# Tuning a minibinder against a BtpA/SgcQ family protein

The starting design is a helical, 72-residue minibinder that sits mostly against loops of its target, a BtpA/SgcQ family protein from the Terrabacteria group.

Target: MSSLMEKHLETFGVPKPVIGCLHMQALPGTPYADDGMTLEEQIRRLKQDARVLQDAGFDALVFANEGDRPYLTPVGPETVASYVRIATEVASEIHVPFGCGVLIDPIATLAVAKAIGAKFVRTYVSGSFEGLFGSQKFNPGEIFRYQRRIGADDVRVYTYFEAHAGTCLDTRSSEEMLEAGVANMPIAGALFGGAHAGLPPEESHIVHLKERFPEVPIIIGSGGRVDNIGDLLPHADGVIVGTSIKRDGVLWNNVDANRAQAFIKAAKG

Starting design: ETKLARAMRLLIRIFDGYDDDDDDGDAAADEAELRAVLAEMTPREKGEFRFRAEMLEYMTPEQREREKALYR

Co-folded model of the target and the binder:
């Protein structure tokens, strides 16, 4: 049976994938949706981002709907439909591994992944969280049974153990939660954005996690920047980057080719 | 100044970078200070910081500069 790290390499084709975000504009029916933004225009804009990221040398891409705040768990059928329509059309121009995350709905994430042929997902599968966006509770027993039921067992699940815009009700450390998760769930690896929003995980924390769990892929899930990624990535098993490579650092803007190229140079040397 | 105000000013500086004339490379020092401030926060304060930090992604540089001024 292949180890988690062997499957990680098989999924991405490289040991330390640099993964670019494909951020959708706010989808129809969400609070910040632009009534003048058609699905066709969203697809066109996102195809441009996919081209820029692939031309810059990103190893993989991940779809995300961060513009749909405040987030639901579960999302409505209109969100799933719009997401699948956009991602399916954009994926025709993607020639590297790609994944998805429907914020913040692991069931919808797996359904979309199956529909669009995604190799991996970025999602929550466990934990209970309280915050500005309400209560969010994730039952891994239900989520992984759903994955099997829809025939998505080959989709690699990378998951967070830290709150998104709130507080985790489990008082164990992120290391203790990772240990329990690996022992009790068929996850592919873990995403860490650091203990606090806007910061990457500390280098020493990544080193410690890899010493403790050498066969568990650890991906930097946020906070990677041109000025820090060269120091962090040697200790991690990949990085997801989004807003810092956008024009002016604004989530709504397209990927800036110069920022994307600079990030790849810093990450890969 | 409050812990939140200091944390947000530091984060915005890290987020938007430093002036061309500032060649001392303070990003590492500011990040270390930010982590120290966050370590002193209660869970409620960390939740408020995390929410406000994520809002920066939707702001223009001009809006972030105005936001930084609110945290003086």

The binder's first two helices meet target Gly198, Leu199, Glu202 and Arg225. Its third spans target Leu132, His196, Thr243 and Trp252, and its fourth reaches target Asp248 and Gly249.

Every complex here is a computer model, and every binding outcome a prediction rather than a measurement. Each variant mutates the template, the best binder so far.

## R50N + F51I + A53G

Problem: In helix 3, Arg50 grazes target Gly166, Ala195 and His196, Phe51 packs against target Leu132, and Ala53 brushes target Ala197. How do smaller residues fare?

Solution: The calculation favors this variant, which becomes the template. Asn50 hydrogen-bonds to the target backbone at Ala195 and Ala197, while Ile51 and Gly53 keep the old contacts. A short amide may suit this loop, though no mutation is isolated.

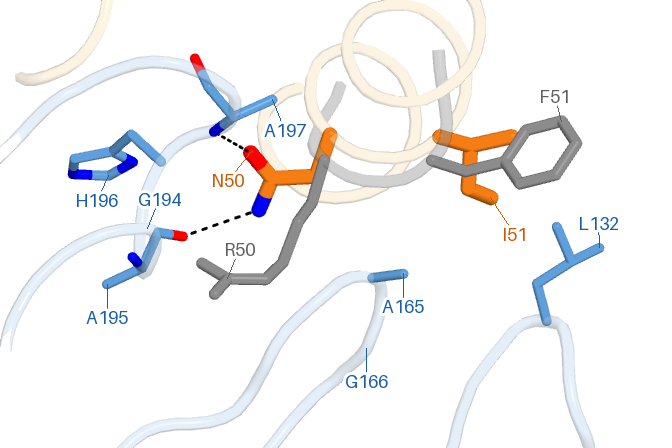
R50N + F51I near target Leu132, Ala195 and Ala197, with old side chains gray, new ones orange and target residues blue. The close-ups each come from a single predicted structure, whose polar contacts are dashed; the text follows the consensus of the predictions, so the two can differ.

## R9E + L11A + E57G + Y58F

Problem: Arg9 lacks steady contacts, and Leu11 skims target Ala197 and Gly198. Glu57 hydrogen-bonds to target Thr243 and Leu251, while Tyr58 rests on target Arg69, Leu251 and Trp252. What do these replacements do?

Solution: They are disfavored. Phe58 preserves the packing, but Gly57 retains only the backbone bond to target Leu251. Losing the glutamate's bond to Thr243 may contribute.

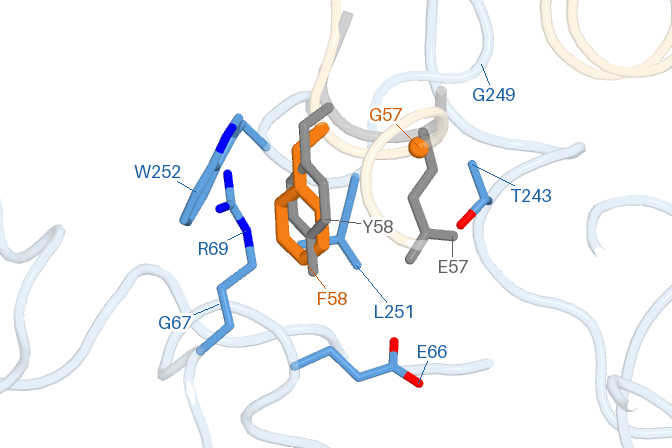
E57G + Y58F near target Arg69, Thr243, Leu251 and Trp252.

## D24A

Problem: Loop residue Asp24 has no steady target contact. Does its charge matter?

Solution: The calculation is essentially indifferent, and the template stays. Ala24 makes no lasting contact either, which probably explains the tie.

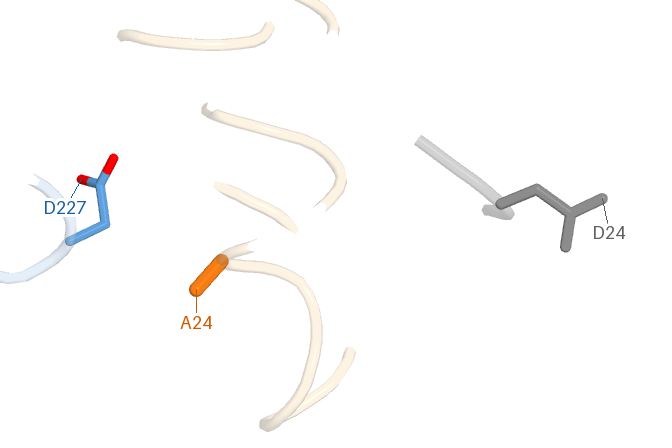
D24A near target Asp227, with the old binder overlaid on the new pose.

## L11A + D24A + F49Y

Problem: Leu11 lightly touches the target, Asp24 lies free, and Phe49 packs against target His196 and Ala197. What comes of two alanines and an added hydroxyl?

Solution: The combination is disfavored. Tyr49 adds a hydrogen bond to target Ala197's backbone, but Asn50 loses its own, and Ala11 falls out of contact. L11A, shared with an earlier disfavored variant, is a possible cause.

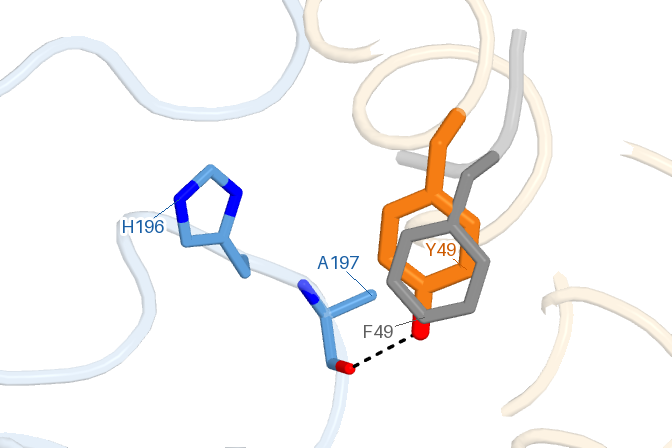
F49Y beside target His196 and Ala197.

## R35N + K46P + E57Y + R64H

Problem: Arg35 engages target Leu199, Pro200 and Glu202, and Lys46 grazes target His196. Glu57 bonds to target Thr243, and Arg64 to the backbone of target Asp248 and Gly249. How does replacing all four play out?

Solution: The calculation strongly disfavors it and finds no reliable binding arrangement. Lost hydrogen bonds or a proline straining helix 3 could be responsible.

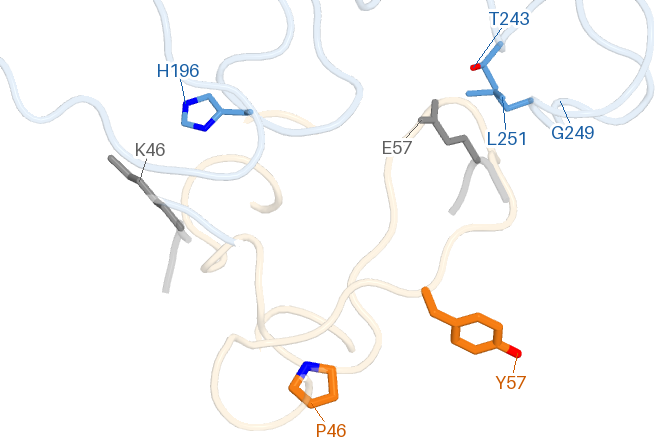
K46P + E57Y near target His196 and Thr243, overlaid on the template's pose.

## A27V + E31A + F49I

Problem: Ala27 brushes target Arg225 and Asp227. Glu31 lies on target Leu199 and forms a salt bridge with Arg225, while Phe49 covers target His196 and Ala197. What do aliphatic replacements bring?

Solution: This variant is heavily disfavored. Val27 and Ala31 make only glancing contacts, and Ile49 none that persists. Losing both the salt bridge and the ring's packing is the likely cost.

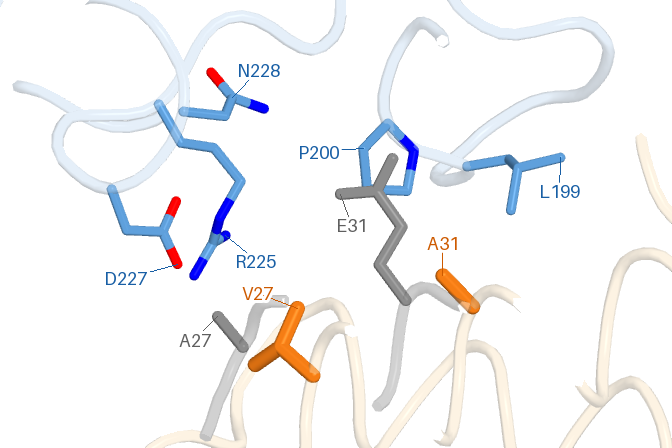
A27V + E31A near target Leu199, Arg225 and Asp227.

## L38Q

Problem: Leu38, in helix 2, packs against target His196. How does a polar residue of similar size compare?

Solution: Glutamine is strongly disfavored. It merely grazes target Leu199, and binder Asn50 loses both backbone bonds. The nonpolar leucine probably helps seat the binder on this loop.

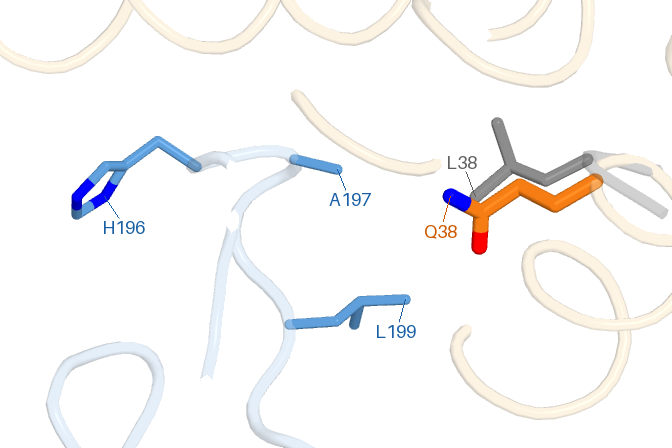
L38Q near target His196, Ala197 and Leu199.

## I14D

Problem: Ile14, in helix 1, leans on target Arg225. What happens with an acid beside that arginine?

Solution: The calculation sharply disfavors it, yielding no trustworthy pose. Isoleucine probably contributes nonpolar packing that a short, charged side chain cannot replace.

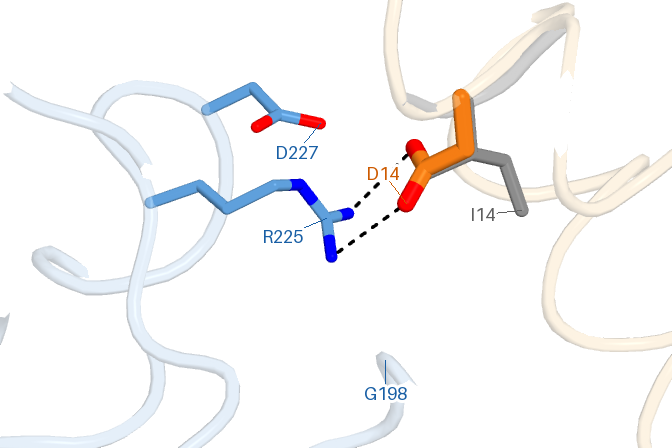
I14D near target Gly198, Arg225 and Asp227.

## A28F + R35L + G53A + E54R

Problem: Ala28 lacks steady contacts, and Arg35 hydrogen-bonds to target Pro200's backbone. Gly53 and Glu54 skim target Ala197, with Glu54 also near Ala165. Where does this set lead?

Solution: It is strongly disfavored, and its placement is uncertain. Leucine cannot make arginine's side-chain hydrogen bond, but any of the four mutations could contribute.

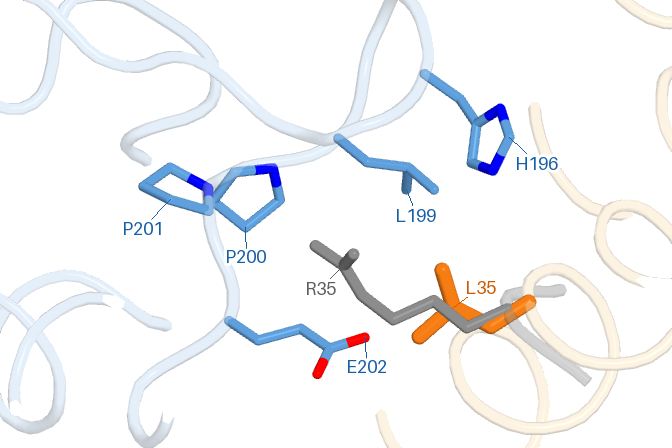
R35L near target Leu199, Pro200 and Glu202.

## A27P + F49Y

Problem: Ala27 lightly touches target Arg225 and Asp227, and Phe49 rests on target His196 and Ala197. How does tyrosine fare alongside proline?

Solution: Favored by the calculation, this pair becomes the template. Pro27 packs against target Asp227 and may steady the start of helix 2. Tyr49 again bonds to target Ala197's backbone, this time without Asn50 losing its bond. Since F49Y also appeared in a disfavored variant, its partners seem to matter.

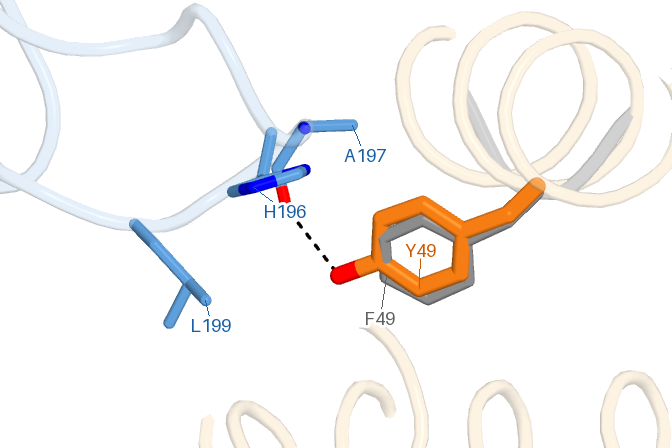
F49Y near target His196, Ala197 and Leu199.

## R35K + L38A + M59A

Problem: Arg35 meets target Leu199, Pro200 and Glu202, Leu38 contacts target His196, and Met59 brushes target Val250. What follows from shortening them?

Solution: The variant is heavily disfavored, with no dependable pose. Lysine keeps the charge but lacks arginine's hydrogen-bonding geometry, and alanine probably forfeits Leu38's packing.

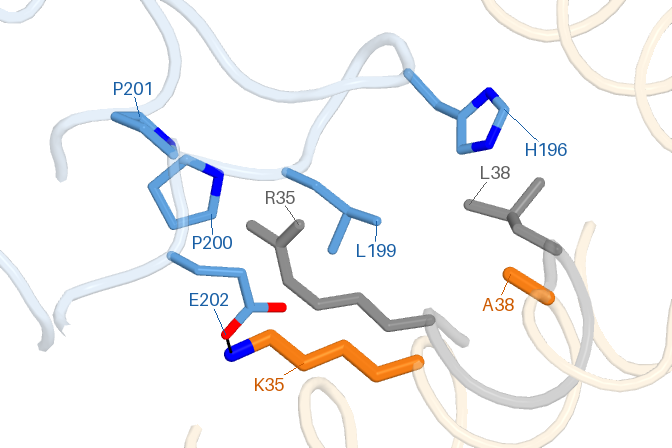
R35K + L38A near target His196, Pro200 and Glu202.

## Y49F + E57M

Problem: Tyr49 hydrogen-bonds to target Ala197, and Glu57 to target Thr243. How do less polar side chains compare?

Solution: The calculation disfavors them. Phe49 still packs and Met57 keeps target Leu251, but both side-chain hydrogen bonds vanish, plausibly explaining the decline.

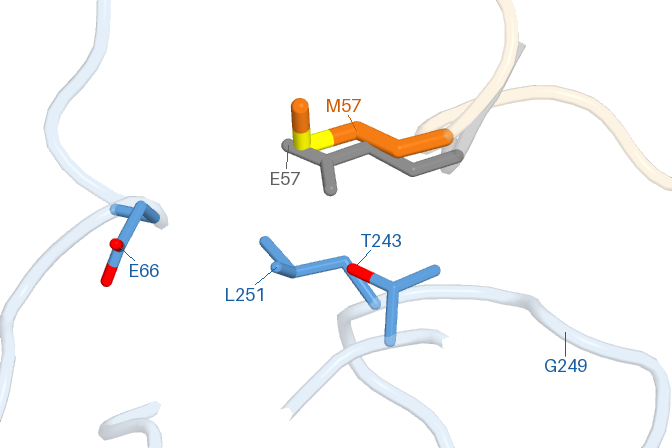
E57M near target Thr243 and Leu251.

## Y18F

Problem: Tyr18, in helix 1, has no steady target contact. What does removing its hydroxyl do?

Solution: The prediction hardly moves, so the template stands. Phe18 packs against target Arg225, Ser244 and Gly249, and its backbone bonds to Arg259. Binder Arg64 loses its bond to target Gly249, perhaps offsetting those additions.

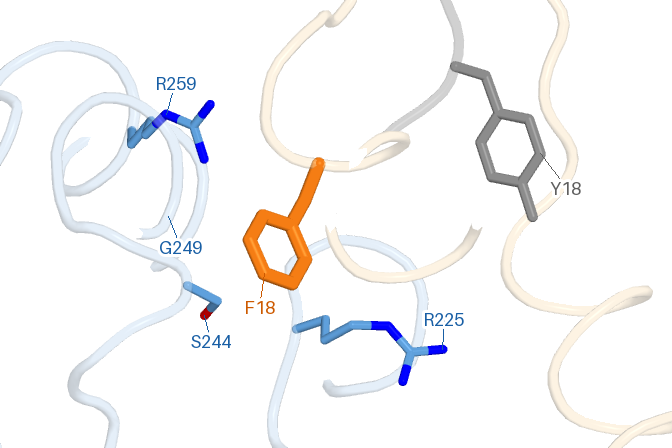
Y18F near target Arg225, Ser244, Gly249 and Arg259, with the old binder overlaid.

## F15Y + D16R + Y18F + G47H

Problem: Phe15 packs against target Thr243, while Asp16, Tyr18 and Gly47 make no steady contacts. What happens when all four change?

Solution: This variant is favored and becomes the template. His47 packs against target Glu130, Gly166 and Thr167, hydrogen-bonding to the last. Phe18 meets target Arg225 and Ser244, and binder Asp21 forms a salt bridge with target Arg259. Tyr15 and Arg16 lack steady contacts. Because Y18F alone was neutral, His47 is a plausible but unproven contributor.

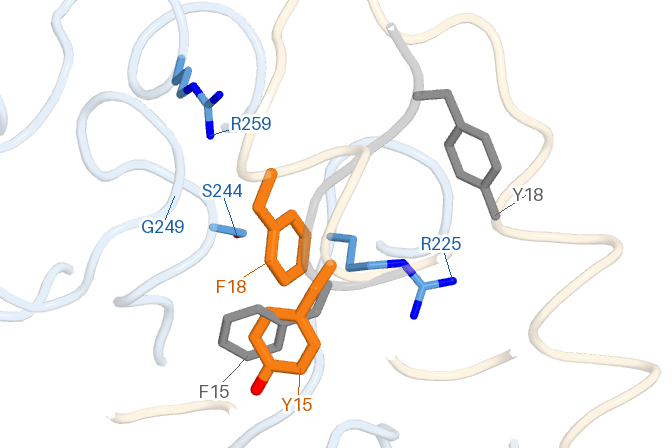
F15Y + Y18F near target Arg225, Ser244 and Arg259, with the old binder overlaid.

## D19E

Problem: Asp19 grazes target Asp248, Gly249 and Arg259. Does one extra methylene register?

Solution: The calculation favors glutamate, which is carried forward. It grazes the same residues, so the contacts do not explain the gain.

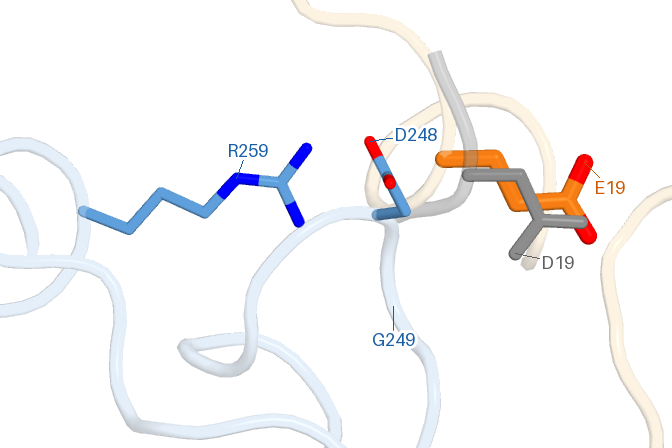
D19E near target Asp248, Gly249 and Arg259.

## A28V + Y49A

Problem: Ala28 skims target Arg225 and Asp227, while Tyr49 covers target His196 and bonds to Ala197. What does enlarging one and shrinking the other do?

Solution: The pair is strongly disfavored. Ala49 loses contact, His47 loses its bond to target Thr167, and Glu31 sits near the like-charged target Asp227. As with F49I, the missing ring is a likely factor.

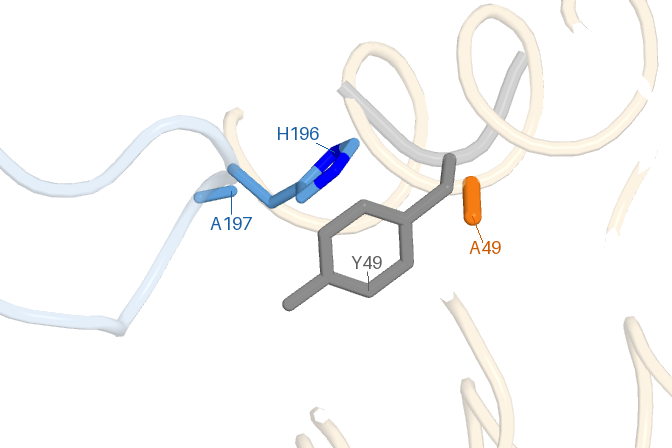
Y49A beside target His196 and Ala197.

## D20E + I51F + T60I

Problem: Asp20 brushes target Arg259, Ile51 packs against target Gly131 and Leu132, and Thr60 grazes target Val250. How do larger residues fare?

Solution: The calculation strongly disfavors them, and the template stays. Phe51 only skims target Leu132, while Asp21's salt bridge and His47's hydrogen bond disappear. The ring may fit poorly here, though its effect is not isolated.

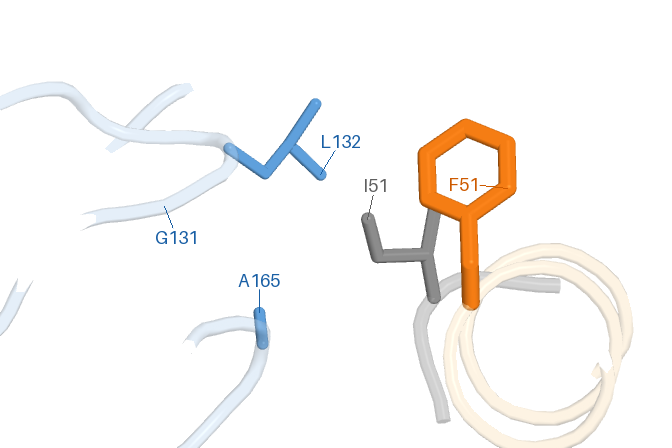
I51F near target Gly131, Leu132 and Ala165.

## What this target wants from a binder

The best design carries F15Y + D16R + Y18F + D19E + A27P + G47H + F49Y + R50N + F51I + A53G. The calculation greatly favors it over the start and models its interface confidently.

Final design: ETKLARAMRLLIRIYRGFEDDDDDGDPAADEAELRAVLAEMTPREKHEYNIRGEMLEYMTPEQREREKALYR

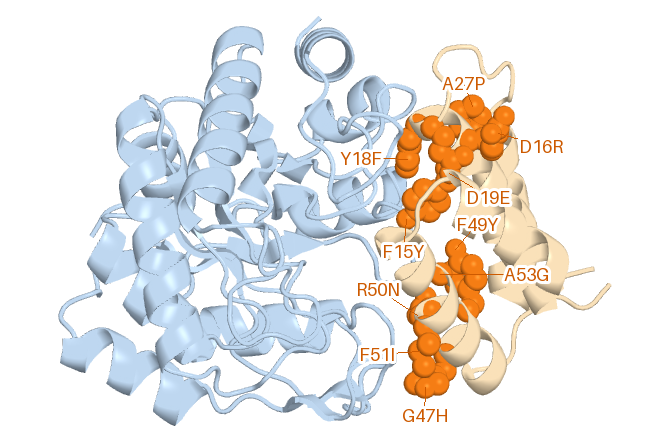
The final complex, with the target pale blue, the binder pale orange and mutated side chains as orange spheres.

The predictions favor nonpolar packing by binder Ile14 on target Arg225 and binder Leu38 on target His196, both supported by single mutations, as is glutamate over aspartate at position 19.

Combined mutations suggest further preferences. Around target residues 195–202, the predictions favor an aromatic ring at binder position 49, a short amide at 50 and arginine at 35. They also lean toward binder Glu31 pairing with target Arg225, Glu57 bonding to target Thr243, His47 bonding to target Thr167, and Ile51 packing on target Leu132. Binder Tyr58 keeps a ring against target Leu251 and Trp252.

The changes to avoid, by these predictions, are aspartate at binder position 14 and glutamine at 38, and probably also losing the ring at 49 or the charged side chains at 31, 35 and 57.